# A minibinder for a DUF86 domain-containing protein

The binder covered a mostly helical face of its target, a DUF86 domain-containing protein. Exposed methionines and aromatic rings lay there beside a band of glutamates and arginines, with loops at the margin. Every structure and outcome described here was computed, not measured.

Target sequence: MAQLIRITPNKARAASILRMVESTLEMISMLDANRFPSHIVREYYEALRELISIRLLLDGYIVKGEGAHKHMIHYLGEKNLLPLEDRKLIDELREIRNHISYDGFFVEAAYLQRKRLPILDVVTKLKKLISV

Starting design, a 94-residue minibinder: MSRSEKEKKKRKKFLKSLSDEDIITFLLFLLFQLKQINKFHFSEDRREDVIEEAKQWLDAMEKAPIKDEKIKKALKKAIKELKKVEKKFKKEKH

Predicted complex (target, then binder):
Amino acid sequence: MAQLIRITPNKARAASILRMVESTLEMISMLDANRFPSHIVREYYEALRELISIRLLLDGYIVKGEGAHKHMIHYLGEKNLLPLEDRKLIDELREIRNHISYDGFFVEAAYLQRKRLPILDVVTKLKKLISV
Amino acid sequence: MSRSEKEKKKRKKFLKSLSDEDIITFLLFLLFQLKQINKFHFSEDRREDVIEEAKQWLDAMEKAPIKDEKIKKALKKAIKELKKVEKKFKKEKH
Repeated sequence: MAQLIRITPNKARAASILRMVESTLEMISMLDANRFPSHIVREYYEALRELISIRLLLDGYIVKGEGAHKHMIHYLGEKNLLPLEDRKLIDELREIRNHISYDGFFVEAAYLQRKRLPILDVVTKLKKLISV
Repeated sequence: MSRSEKEKKKRKKFLKSLSDEDIITFLLFLLFQLKQINKFHFSEDRREDVIEEAKQWLDAMEKAPIKDEKIKKALKKAIKELKKVEKKFKKEKH
């Protein structure tokens, strides 16, 4: 069971994670979307997860344990920070990432073509949540 | 067949599906990832995932019958960076 652990907020840590996220998004541009859709989708999910972790860090929390990623998404709902539709997209990506990592699942380029703009919209929304 | 052996076969199959240009692009991606975790403060879990993923792919490429000299050169650079990153973060774990 995932645990929400109380910590002292750290703005320097949050800024460092944000710079890493921006570098991850830059890395995605190196990959041909027709050849590496699975890797691109996984990296988009990791970027989203890290943005959520920044928000938790600013609120004075980290999440550890089994199901930590799902608990992070649930946190956004409990705090009314992100609409249900956007949270459903993040959760869909979490499940896809798990299948890629553990079951050898491959994402089709058509999926990425349909979801890229919705994903980037959620990235923008999450960046706004941590900008103050 | 164990899960580890199934994953190795899937990686080999994926690599066979790639052109030489795609393989070079993938190696540059792996190299960029490895350099990022040296440069930024990644979470420990994320660093471990990046290192393990890179190790598995570079091991698979090293065992593949690759003859293109540009690919061999890029592979050597990526393996060197992996070893540098592994050495750095193993000291942090003990």

Each trial mutated the working design, the best binder sequence up to that point.

## The aromatic patch and its surroundings

Trial 1 made T25Y + F26H in helix 2. Binder T25 had grazed target M30 and L31, while F26 had rested against target F36 and H39. The variant was expected to be a weaker binder. It had no reliable pose; tyrosine's bulk or histidine's polarity may have disturbed the packing.

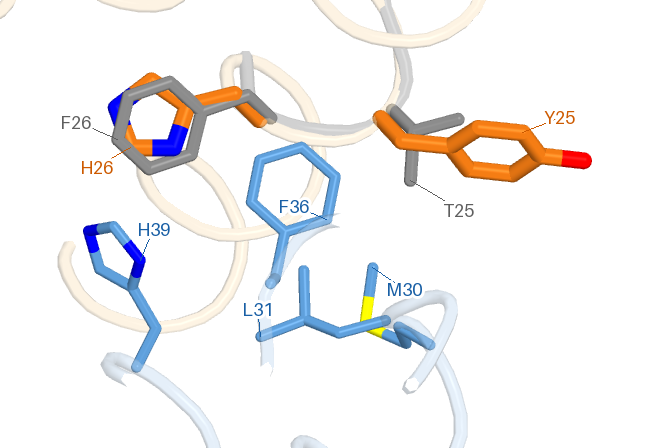
T25Y + F26H overlaid on the earlier pose near target M30, L31, F36 and H39, with old side chains gray, new ones orange and target residues blue. The close-ups each come from a single predicted structure, whose polar contacts are dashed; some don't hold up in repeat predictions, and the text doesn't count them.

Trial 2 put R3Y + F14E into helix 1. Binder R3 had contacted target Y102 and paired with D103; F14 had lain against target F36, H39 and F106. The result was inferior by the score and could not be placed confidently. A charge among those rings was plausibly costly, though arginine's salt bridge was forfeited too.

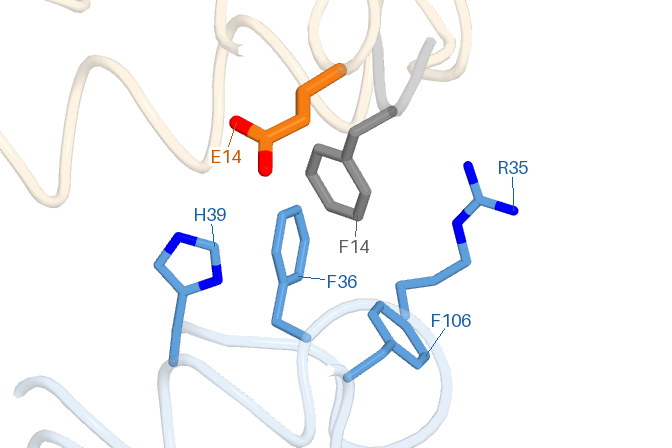
F14E beside target R35, F36, H39 and F106.

In trial 3, F29I + F42D replaced binder rings that had touched target M27, L31 and E43, and target M20, respectively. Weaker binding was predicted. The pose shifted, I29 retained only target L31, and D42 merely brushed target I17. Reduced nonpolar coverage was a likely cause.

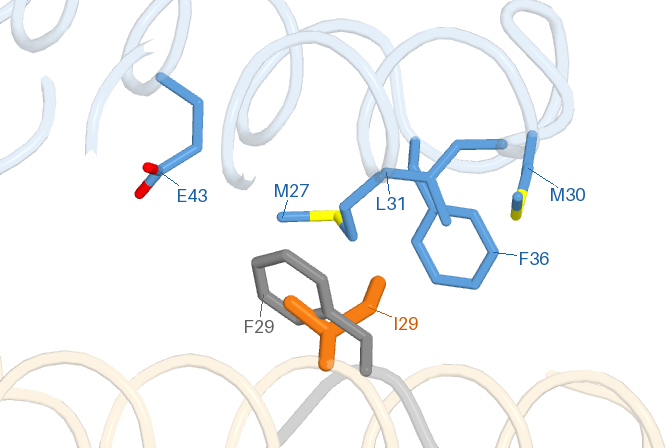
F29I with target M27, M30, L31, F36 and E43.

## The loop and the polar contacts

Trial 4 introduced H41D + S43D in the loop after helix 2. Binder H41 had skimmed target R13, S16 and I17, and S43 had hardly reached target E50. This variant was expected to be a stronger binder and became the working design. D41 made no lasting contact, but D43 formed a salt bridge with target R49, and binder F29 gained target H39. The new charge pair may have helped, although neither mutation was tested alone.

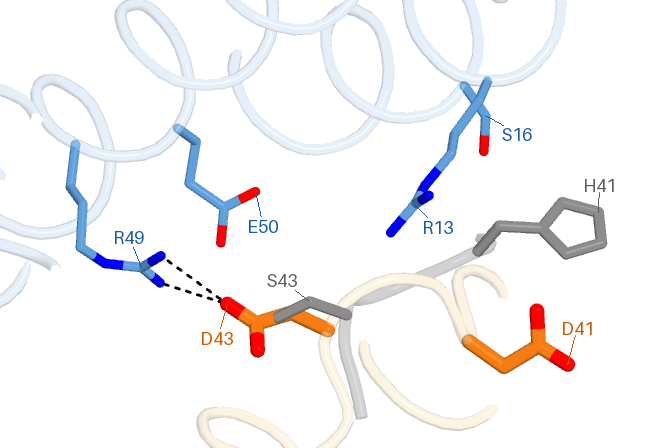
H41D + S43D near target R13, S16, R49 and E50.

Trial 5 combined R3F + Q36E. Binder R3 had leaned on target Y102, while Q36 had packed against target M20 and hydrogen-bonded to its backbone and to T24. By the score, the pair was inferior. F3 kept target Y102, but E36 bonded only to target S23, perhaps because glutamate cannot donate a hydrogen bond to a backbone carbonyl.

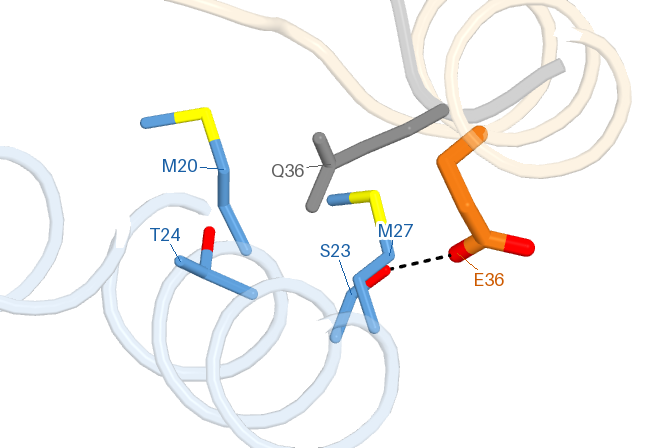
Q36E among target M20, S23, T24 and M27.

Trial 6, Q36D + R46K, altered the same glutamine and a helix 3 arginine that had bridged to target E43, E46 and E50. The prediction was for a far weaker binder, with no dependable pose. Aspartate lacked glutamine's reach and donor group, and lysine, though positive, may have been unable to span several carboxylates.

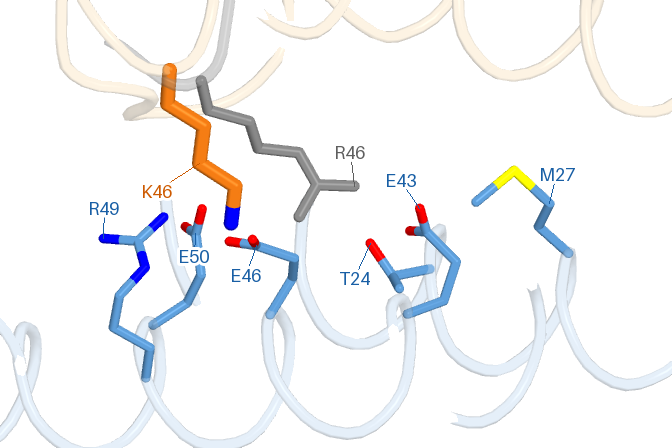
R46K overlaid on the earlier pose near target T24, M27, E43, E46, R49 and E50.

Trial 7 made E7A + Q56K. Binder E7 had grazed target S101 and Y102, and Q56 had lacked a steady partner. The variant proved superior by the score, and both mutations were kept. K56 hydrogen-bonded to the target's S101 backbone, while A7 lightly touched target Y102, D103 and G104. Binder E53 also gained packing against target R42, and W57 against F106. Either the new bond or removing an acid near target D103 could have contributed.

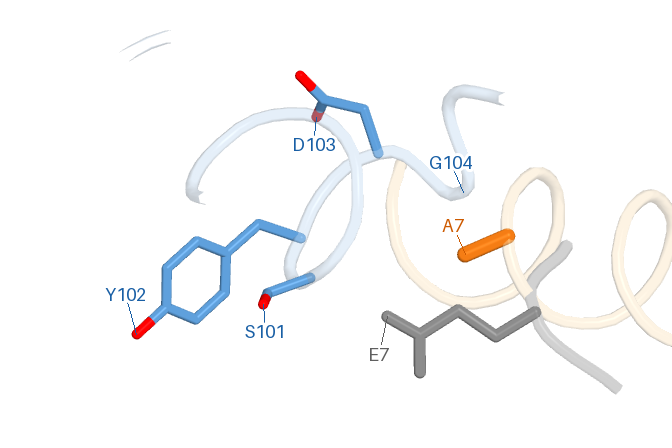
E7A beside target S101, Y102, D103 and G104.

## Helix 2 and the central charges

Trial 8 brought D22E + F26L + Q33L together. Binder D22 had paired with target R35, F26 had covered target F36 and H39, and Q33 had touched target M27 and hydrogen-bonded to E43. Stronger binding was expected, so this became the working design. E22 kept the salt bridge, L26 lay against target H39, and L33 against target E43. Binder T25 gained target F36, F32 gained T24, and D41 bonded through its backbone to S16, though K10 lost F106. The helix may have seated better, but no single mutation could be credited.

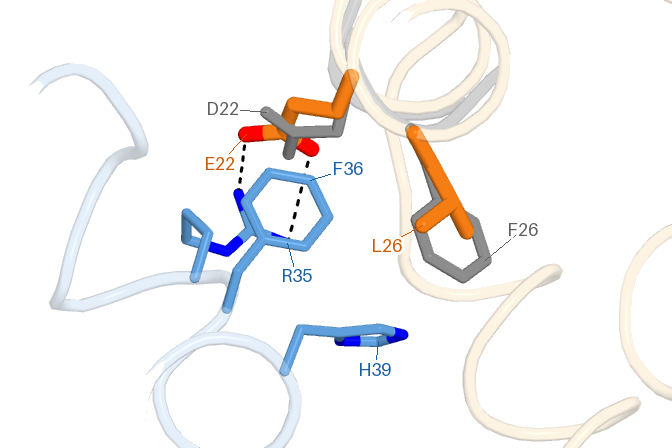
D22E + F26L near target R35, F36 and H39.

Trial 9 tested F29D + R46F + E53Q. Binder F29 had contacted target L31, H39 and E43; R46 had bridged to target E43 and E50; and E53 had paired with target R42. This combination was far inferior by the score and yielded no trustworthy pose. Placing an acid near target E43 while removing that residue's positive partner probably upset the charge balance.

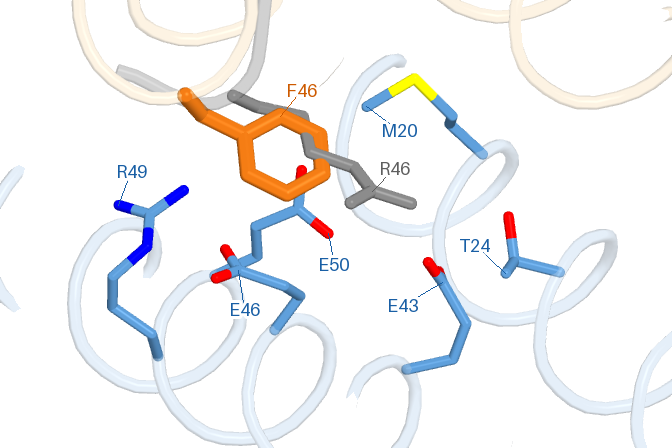
R46F overlaid on the earlier pose near target M20, T24, E43, E46, R49 and E50.

In trial 10, L18N + R46E changed a binder loop leucine that had touched target F36, along with the same arginine. A much weaker binder was predicted, and its placement was uncertain. Glutamate would have faced the target's acidic cluster, making repulsion plausible, though the loss of leucine could also have mattered.

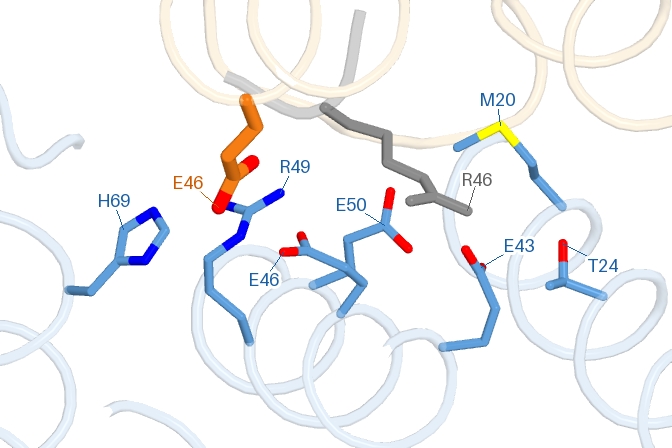
R46E overlaid on the earlier pose near target M20, T24, E43, E46, R49, E50 and H69.

## The aromatic patch and the flanking arginines

Trial 11 paired F14Y + E53Q. Binder F14 had sat against target F36, H39 and F106, and E53 had bridged to target R42. The score was essentially unchanged, and the working design stayed. Y14 kept target H39 and F106 and hydrogen-bonded to the R35 backbone, although both it and binder L18 lost target F36. Q53 hydrogen-bonded to target R42. Its apparent tolerance pointed to the other two mutations in trial 9.

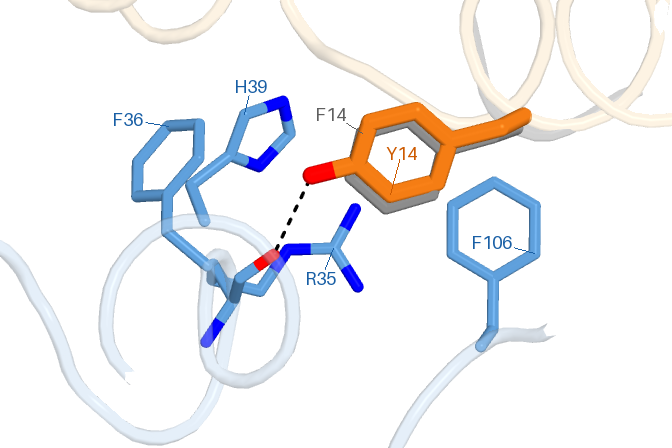
F14Y with target R35, F36, H39 and F106.

Trial 12, F14L + E22D, replaced that phenylalanine and shortened the binder acid paired with target R35. The variant was expected to be a far weaker binder. D22 preserved the salt bridge, but L14 reached only target F106. Binder L18 lost target F36, and K10 moved its backbone bond from target D103 to G104. Leucine was probably too small to span the patch as either ring had.

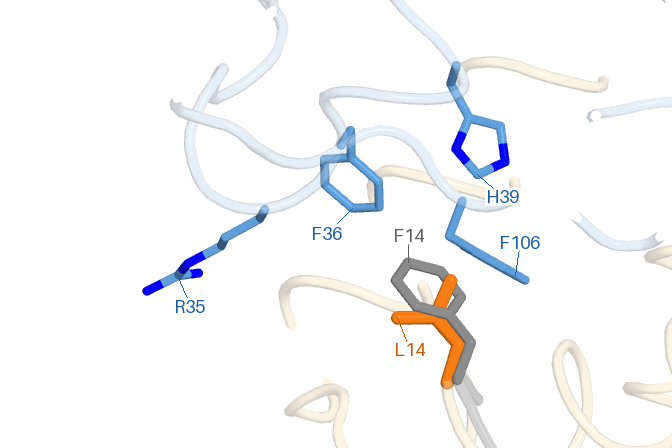
F14L beside target R35, F36, H39 and F106.

Trial 13 made L18I + L33R, at binder leucines that had touched target F36 and E43, respectively. It came out far inferior by the score. I18 had no stable contact, while R33 bridged to target E43 and hydrogen-bonded to T24, which binder F32 no longer touched. The new bonds may not have repaid the cost of burying a charge, but the contacts did not clearly explain so large a decline.

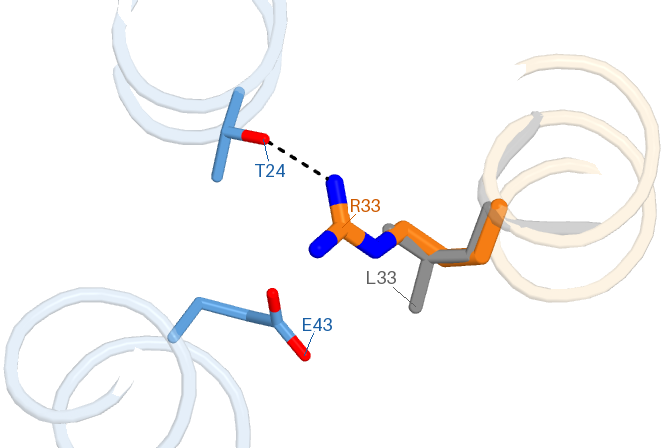
L33R near target T24 and E43.

## The methionine surface and the rim

Trial 14 introduced F32L + Q36S. Binder F32 had covered target S23, T24 and M27, and Q36 had hydrogen-bonded to target S23 and the M20 backbone. Binding was predicted to weaken. L32 contacted target M27 and M30, and S36 touched target M20 without either bond. Despite some new packing nearby, the smaller side chains seemed to fit less well.

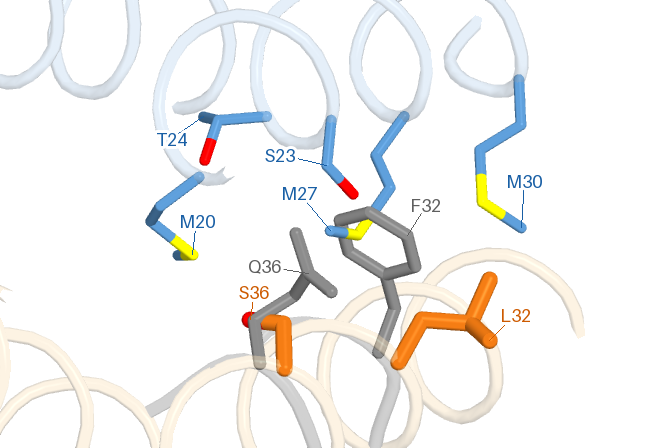
F32L + Q36S among target M20, S23, T24, M27 and M30.

Trial 15 combined E22D + E53Q, changing the binder acids paired with target R35 and R42. Expected binding was about the same, and neither mutation was adopted. D22 kept its salt bridge, while Q53 only packed against target R42. This apparent tolerance strengthened the case that F14L had caused the decline in trial 12.

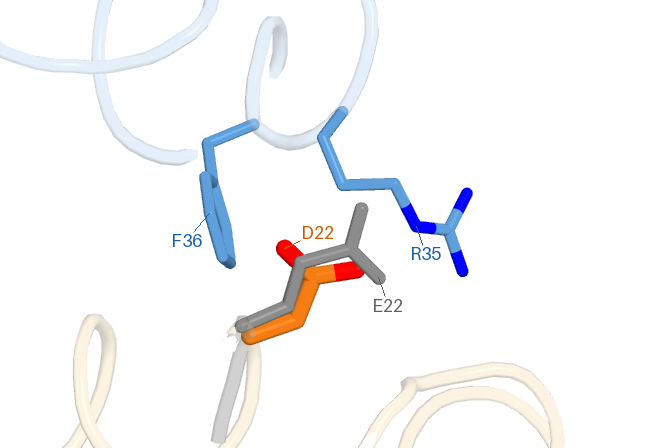
E22D beside target R35 and F36.

Trial 16 made A7K + F32E. Binder A7 had rested on target D103, and F32 on target S23, T24 and M27. The score marked this variant as far inferior. The pose shifted: K7 touched target Y102 and bonded to the S101 backbone, which binder K56 lost, while E32 met target M27 and M30. Binder L33 and R46 also lost packing. An acid against methionines was a likely liability, though lysine's competition for the backbone site may have contributed.

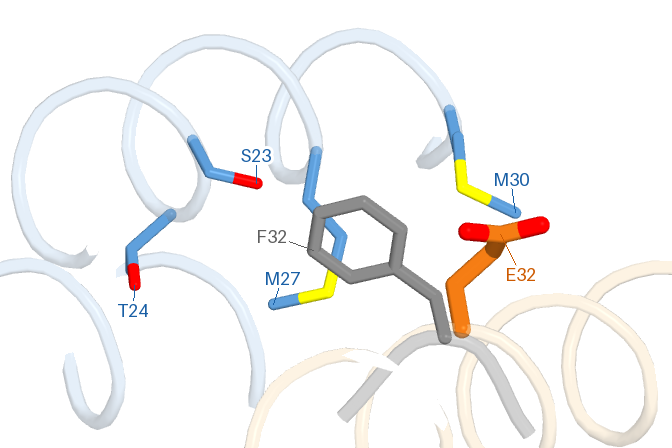
F32E with target S23, T24, M27 and M30.

## What the predictions favored

The best design came from trial 8 and carried E7A + D22E + F26L + Q33L + H41D + S43D + Q56K. It was expected to be a far stronger binder than the start, with a confidently modelled interface.

Final design: MSRSEKAKKKRKKFLKSLSDEEIITLLLFLLFLLKQINKFDFDEDRREDVIEEAKKWLDAMEKAPIKDEKIKKALKKAIKELKKVEKKFKKEKH

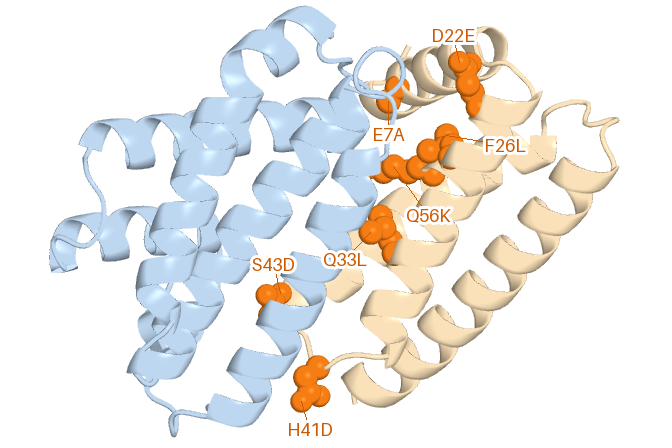
The final complex, with the target pale blue, the binder pale orange and side chains differing from the start as orange spheres.

Because mutations came in groups, the preferences at single positions remained inferences. The predictions favored an aromatic ring at binder position 14 against target H39 and F106, and phenylalanines at 29 and 32 over the surface around target L31 and M27. Leucine suited binder positions 18, 26 and 33, and the best design retained F40 and F42 against target M20.

Among polar contacts, the predictions favored binder Q36 at the target's M20 backbone and R46 at its E43, E46 and E50 cluster. Binder D43 near target R49, K56 at the target's S101 backbone and a small residue at binder position 7 all accompanied gains. Either acid served at binder position 22, and glutamate or glutamine at 53. The changes to avoid, on these predictions, were smaller or acidic side chains at binder positions 14, 29, 32 and 36, and any of the tested replacements for R46.